Designing a minibinder against a C_GCAxxG_C_C family protein from Bacillota

Target sequence: MDLAKRVYYYMPDDKAVNQKNRGMFNCSEAMLRAINDKYNLNISEDAKVQMAAFGGGFFMGDACGLLVGGYAGLAHMYTPKTSPMANDKLKTVCREWYLRFNNNFDTVACNKMKPLTGGCSGHPMQAAKIFEKLVNDVGYQVGD

Starting binder, 69 residues: SAELEQYQADAAWLEFLLVAKEIAEEDRAAGKPPAGSDIPGILVMTAEAERELQEVRRRVEAEERRRRQ

Predicted structure:
Amino acid sequence: MDLAKRVYYYMPDDKAVNQKNRGMFNCSEAMLRAINDKYNLNISEDAKVQMAAFGGGFFMGDACGLLVGGYAGLAHMYTPKTSPMANDKLKTVCREWYLRFNNNFDTVACNKMKPLTGGCSGHPMQAAKIFEKLVNDVGYQVGD
Amino acid sequence: SAELEQYQADAAWLEFLLVAKEIAEEDRAAGKPPAGSDIPGILVMTAEAERELQEVRRRVEAEERRRRQ
Repeated sequence: MDLAKRVYYYMPDDKAVNQKNRGMFNCSEAMLRAINDKYNLNISEDAKVQMAAFGGGFFMGDACGLLVGGYAGLAHMYTPKTSPMANDKLKTVCREWYLRFNNNFDTVACNKMKPLTGGCSGHPMQAAKIFEKLVNDVGYQVGD
Repeated sequence: SAELEQYQADAAWLEFLLVAKEIAEEDRAAGKPPAGSDIPGILVMTAEAERELQEVRRRVEAEERRRRQ
């Protein structure tokens, strides 16, 4: 299953669906939970729950929660078991994630990505497609 | 119309439930615990959503038939 459907499951961003489902996950948490499920990362519940504070651009309209959730996912995927100071691969992948995100949306800021009518309609699935293509381009071995 | 809006809302809900079912079925086939709601609960909600969608469709069709008369 593609990552976009897994993000949609956690954050459908549809008024009718949200009313029936009694809400949805915050965007940063939804993104990390979907990445965890897609790539079998075995991320703890505590680590996923802490992402709730990074939605809405830190609740200030700053960096998009989908971008921040992607950063957390990449850290779980590409952080070696050795010293963190030798983590050039993580730096490279995170910079590429940022650049691809920014190129697609022309910004990373939550308050600039939202239309004046509010909501993130379509952005969660688009961000997921960008993330999945990046991981495919870089390569990731499940279980490493 | 109110009936058309309800139909669209019910269709969106069914779409969400079908995605949830697909995820649960794929995770079960891979030997993983379901990521969200359990599979029996998803099946019950999907059946209920489909029945409601069909009932609303009948009301939309009846409204259109009355408008033509």

The binder's first helix lies against the target's N-terminal region. Binder W13, F16, V19, A20 and I23 cover a patch that includes target Y8, Y9, P12 and V17. Around it, binder E22, D27 and E52 form salt bridges with target K5, R6 and K20, respectively. A loop follows the helix, with binder K32 hydrogen bonding to target D37 and N40, and the backbone of binder S37 to target Y9.

All structures and outcomes here are computed, so the effects are plausible predictions that no experiment has checked. Each design is made from, and compared with, the best so far, called the working design. Residues belong to the binder unless marked as the target's.

1. A9I/V19G changes two positions in the first helix, where A9 grazes target A16 and V19 rests on target Y8. The modelled interface deteriorates sharply. I9 only skims target A16, Q19 and K20, G19 gives up the packing on target Y8, and F16 leaves target N21. Glycine probably costs both nonpolar contact and helix stability, though either swap may contribute.

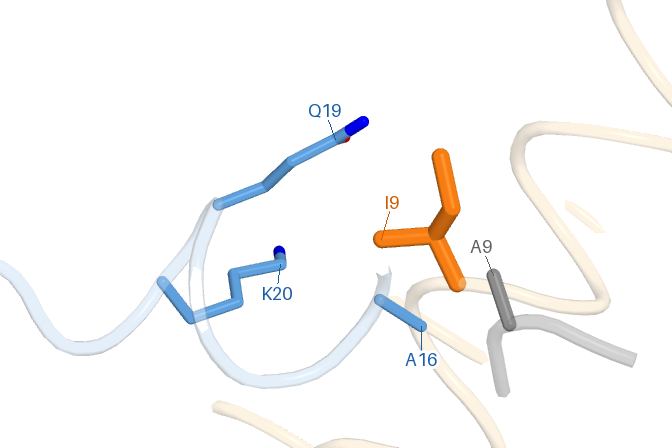
A9I beside target A16, Q19 and K20, with the old side chain in gray, the new one in orange and target residues in blue. Each close-up shows one of several predicted models, with close polar atoms joined by dashes; the description keeps to bonds found in a majority of the models.

2. I23A shortens a helix residue that lies against target M1, R6 and Y9. The modelled interface is essentially unchanged, and isoleucine stays. A23 still meets target M1 and Y9, while target R6 gains a hydrogen bond from its backbone and a salt bridge with binder E26. These polar contacts may offset the lost bulk.

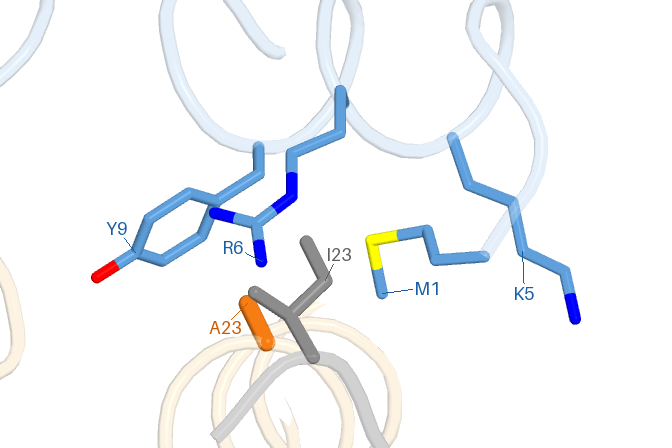
I23A with target M1, K5, R6 and Y9.

3. A9Y puts an aromatic ring where alanine brushes target A16. The modelled interface deteriorates. Although the tyrosine settles against target A16, F16 loses target N21, which suggests that bulk here disturbs packing farther along the helix.

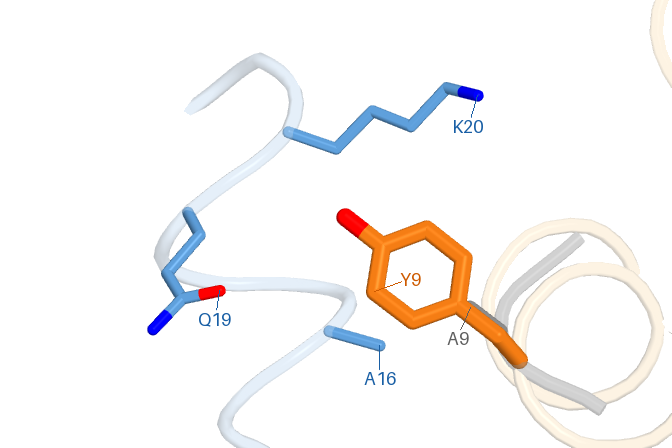
A9Y with target A16, Q19 and K20.

4. A35Q lengthens a loop residue in faint contact with target Y10 and D37. The modelled interface holds steady, and the swap is not kept. Glutamine merely grazes those residues and target Y9, apparently adding little.

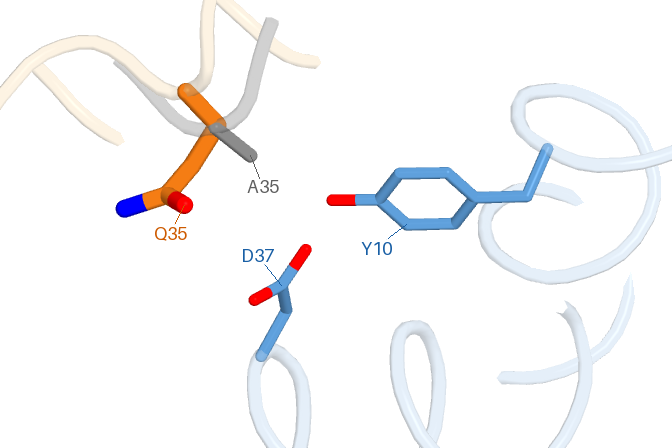
A35Q with target Y10 and D37.

5. A9I, now alone, replaces the alanine near target A16. The modelled interface deteriorates, even though isoleucine makes fuller contact with that residue. As with tyrosine, a large side chain seems to suit this position poorly. The steeper decline in design 1 suggests that V19G does additional harm.

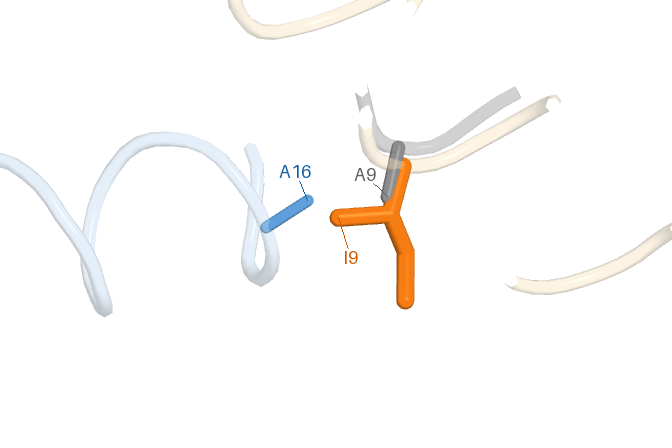
A9I with target A16.

6. W13F/E26M alters two well-separated helix positions. W13 covers target V17, K20 and N21, while E26 lies against target M1 and hydrogen bonds to its backbone. With this pair, the modelled interface deteriorates. F13 retains only target K20, and M26 shifts to target D2 without the hydrogen bond. A new salt bridge from D10 to target K20 does not make up the difference. The smaller ring, the lost carboxylate or both may be responsible.

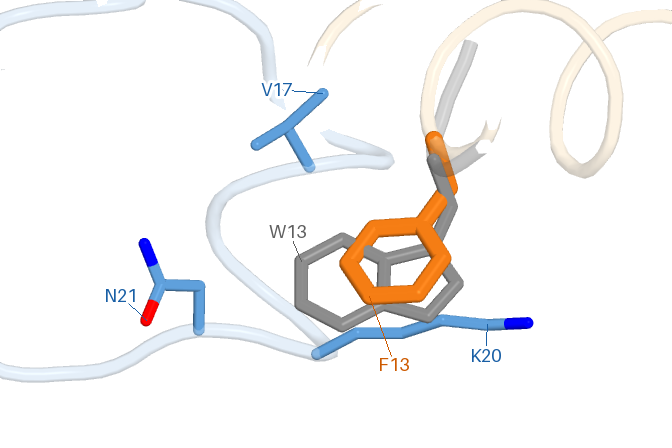
W13F with target V17, K20 and N21.

7. E22D trims a helix glutamate that touches target M1 and pairs with target K5. Little changes in the modelled interface, so the working design stands. Aspartate keeps the contact with target M1 but loses the salt bridge, implying that this charge pair is worth little.

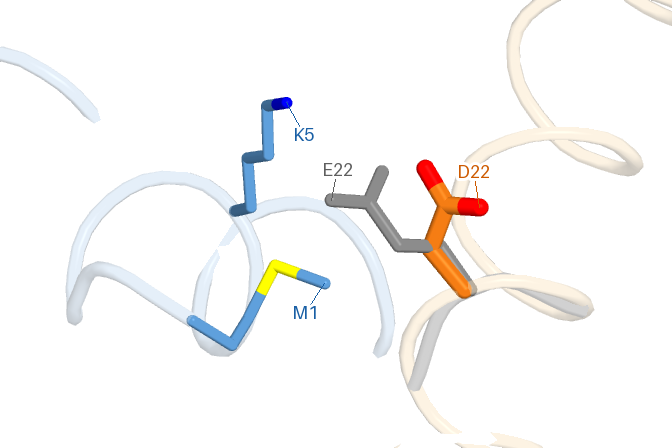
E22D with target M1 and K5.

8. A11V/I23V places two valines in the helix. A11 has no lasting target contact, whereas I23 meets target M1, R6 and Y9. The modelled interface improves, and this becomes the working design. V11 also stays clear of the target, V23 keeps target M1 and Y9, and E26 gains a salt bridge with target R6. A smaller residue at 23 may make room for that pairing, but I23A allows it too without a net gain, and neither valine is tested alone.

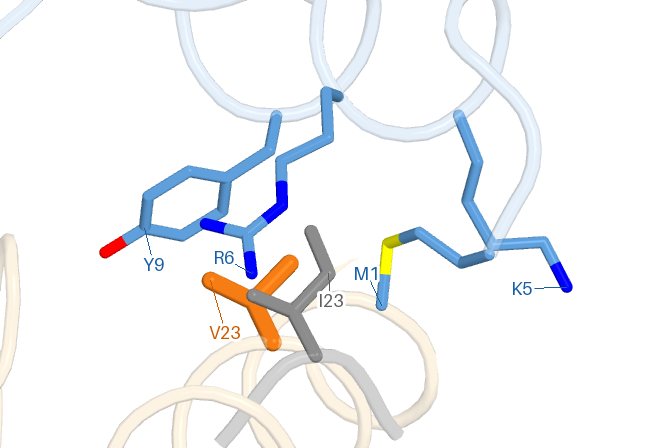
I23V with target M1, K5, R6 and Y9.

9. V23L enlarges the valine that sits on target M1 and Y9. The modelled interface deteriorates. Leucine reaches target R6 as well, and E22 regains target M1, but V19 loses a contact with target K5. Leucine's longer, differently branched shape may shift the way the helix sits.

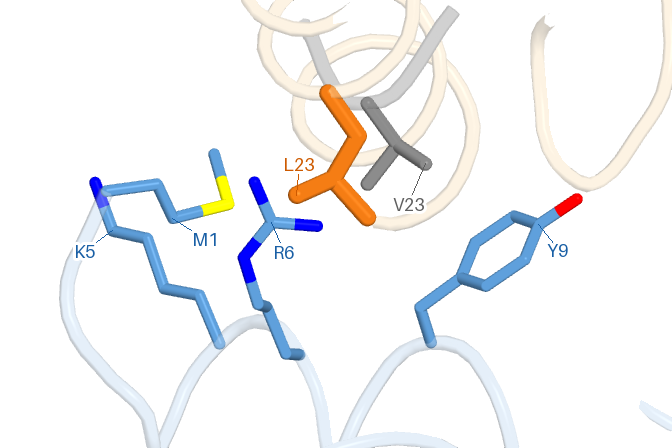
V23L with target M1, K5, R6 and Y9.

10. I42M changes a loop residue with no consistent target contact. The modelled interface improves, and the swap is carried forward. Methionine lies against target Y9, Y10 and G23, I39 meets target F25, and the A35 backbone hydrogen bonds to target Y9. The flexible, unbranched side chain probably fits among the aromatic rings and seats the loop, outweighing a new approach of D38 to the similarly charged target E45.

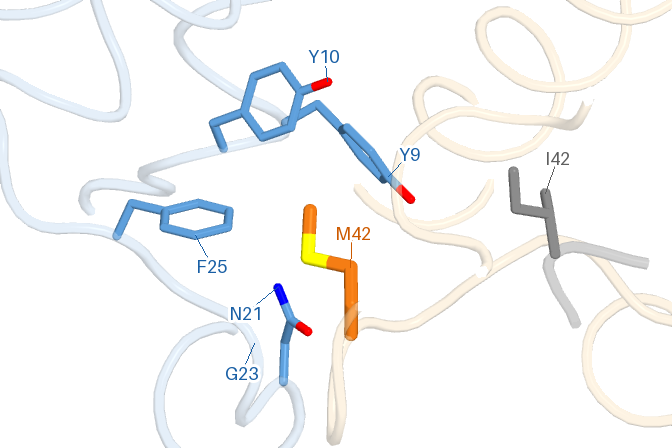
I42M with target Y9, Y10, N21, G23 and F25, the old binder overlaid on the new pose.

11. P40E replaces a loop proline that lightly touches target R22 and G23. A large deterioration of the modelled interface follows. Glutamate finds no stable partner, A35 loses its bond to target Y9, and I39 leaves target F25. Proline's restricted backbone likely holds the loop in shape, a role that needs little direct contact.

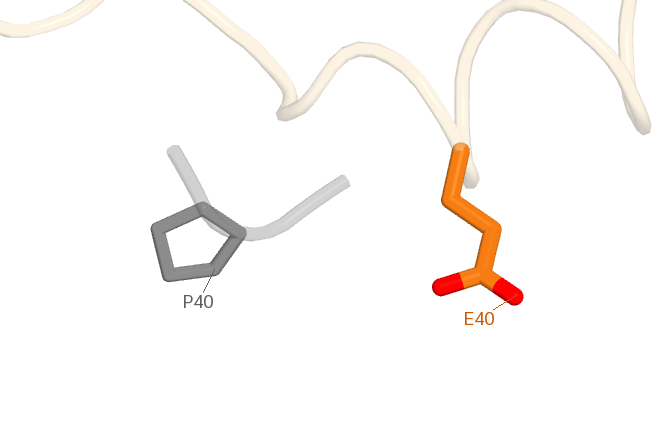
P40E, the old binder overlaid on the new pose, with no target residue near enough to draw.

12. W13R/V23L changes the tryptophan on target V17 and K20 and the valine now touching target M1, R6 and Y9. The modelled interface deteriorates. R13 only brushes target V17 and N18, while L23 keeps valine's partners. Loop contacts also rearrange, with G41 losing its backbone bonds to target R22 and G23. Losing the broad indole ring plausibly hurts, but V23L is already unfavorable alone, so arginine's share is uncertain.

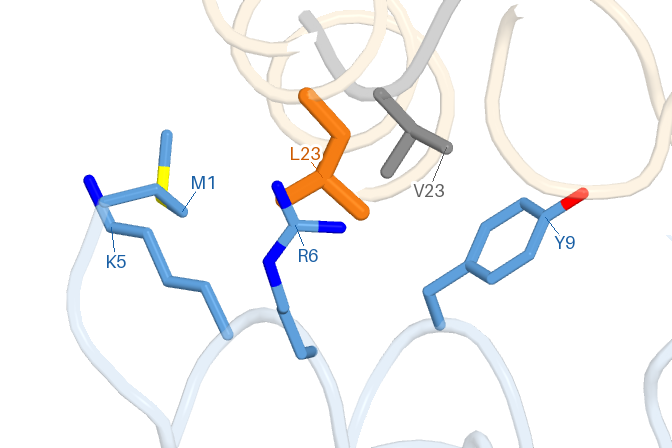
V23L with target M1, K5, R6 and Y9.

13. M42L puts a branched side chain in place of the methionine on target Y9, Y10 and G23. Here the modelled interface deteriorates. Leucine makes no lasting contact, and A35 and I39 lose their holds on target Y9 and F25. Since isoleucine does not engage either, methionine's reach and flexibility seem to matter more than hydrophobicity alone.

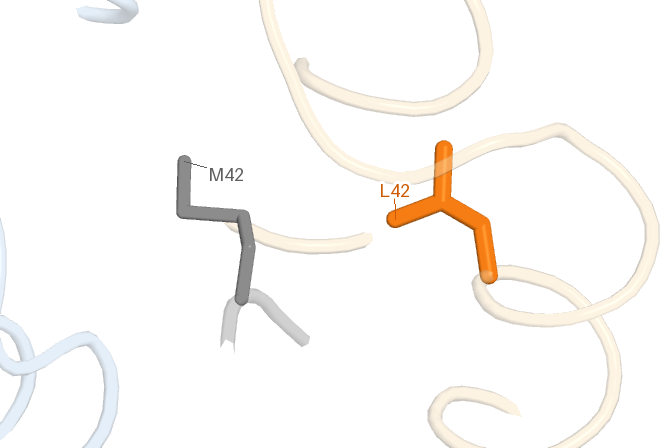
M42L, the old binder overlaid on the new pose, with no target residue near enough to draw.

14. E15D shortens a helix residue at the fringe of target Y8. The modelled interface stays about level, and glutamate is retained. Aspartate has the same glancing contact and the same charge, which probably explains the tolerance.

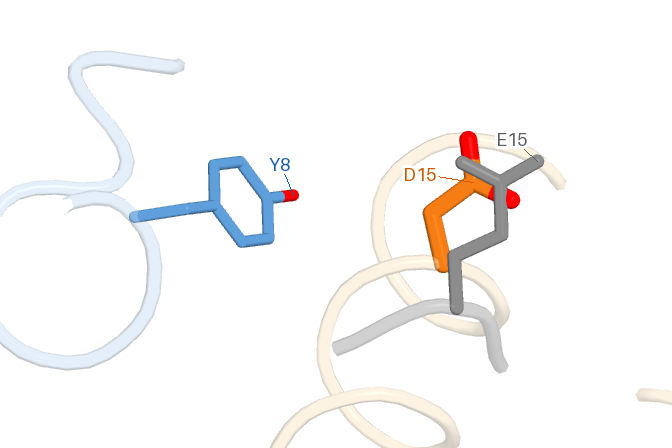
E15D with target Y8.

15. D27S removes the helix carboxylate that pairs with target R6. The modelled interface deteriorates. Serine has no steady partner, and a new contact between V19 and target Y9 does not compensate. This salt bridge appears to matter more than the one to target K5.

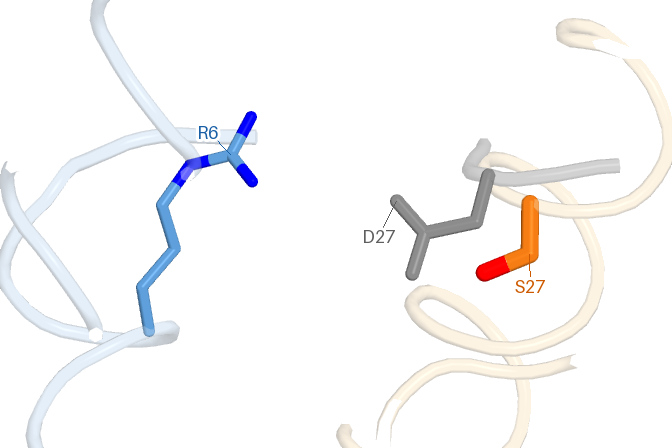
D27S with target R6.

16. E22V exchanges the glutamate paired with target K5 for a small nonpolar residue. The modelled interface improves, and the swap joins the working design. Valine packs against target K5, presumably along the lysine's hydrocarbon stem. The V23 backbone gains a hydrogen bond to target R6, and E26 moves its hydrogen bond from the backbone of target M1 to that of target D2. Because losing the salt bridge is neutral in E22D, the gain likely comes from the new packing and these adjustments.

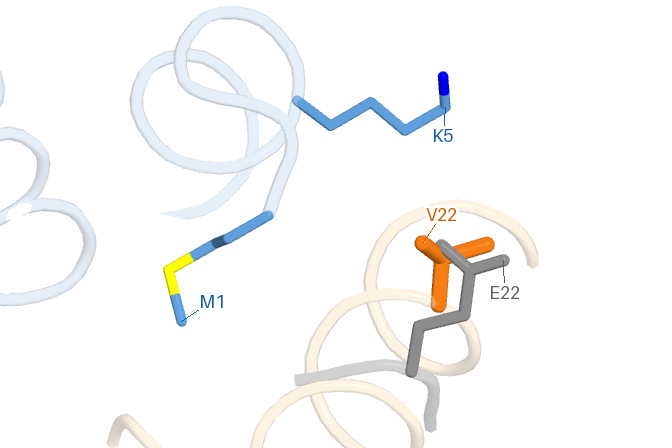
E22V with target M1 and K5.

17. E15A/L43P changes both helix and loop. E15 now rests on target Y8, and the L43 backbone hydrogen bonds to target Y9 and N21. The modelled interface deteriorates severely. A15 loses contact, while P43 keeps the bond to target Y9 but only packs against target N21. Elsewhere, F16 leaves target N21 and V22 leaves target K5. Proline lacks an amide hydrogen, which could explain the missing bond, but the two swaps' effects cannot be separated.

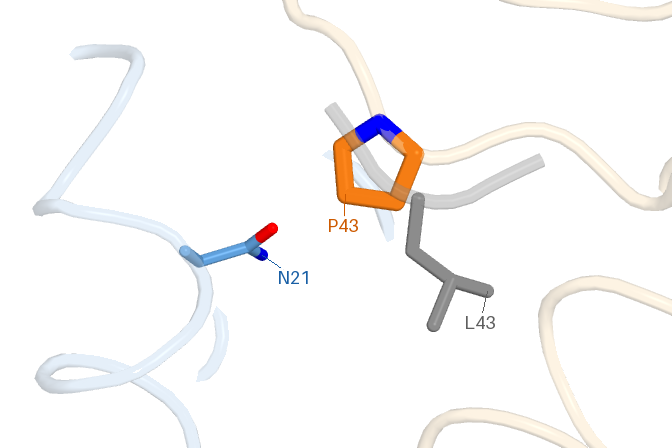
L43P with target N21.

The best overall is design 16, which carries A11V/E22V/I23V/I42M. Its modelled interface is greatly improved over the start and is predicted with confidence.

Final sequence: SAELEQYQADVAWLEFLLVAKVVAEEDRAAGKPPAGSDIPGMLVMTAEAERELQEVRRRVEAEERRRRQ

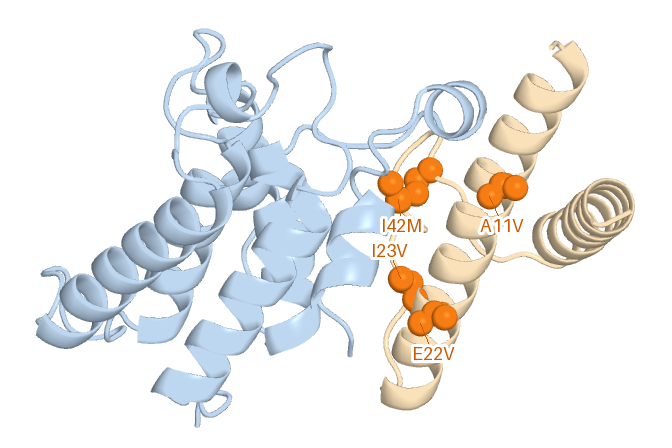
The final complex, with the target in pale blue, the binder in pale orange and side chains that differ from the start as orange spheres.

For this target, the predictions favor a helix with a nonpolar face over target Y8, Y9 and V17: large aromatics at W13 and F16, followed by compact V19 and A20. Valine suits position 22 against target K5, and is preferred to leucine at 23. Acidic residues belong beside target R6, where E26 and D27 form salt bridges, with the clearest evidence for D27.

In the loop, the predictions favor flexible methionine at 42 against target Y9, Y10, G23 and F25, proline at 40, and a backbone free to hydrogen bond at G41 and L43. They weigh against bulk at 9, branched side chains at 42 and serine in place of D27. Glycine at 19, proline at 43 and replacements for W13 also look best avoided, although each is seen only alongside another swap.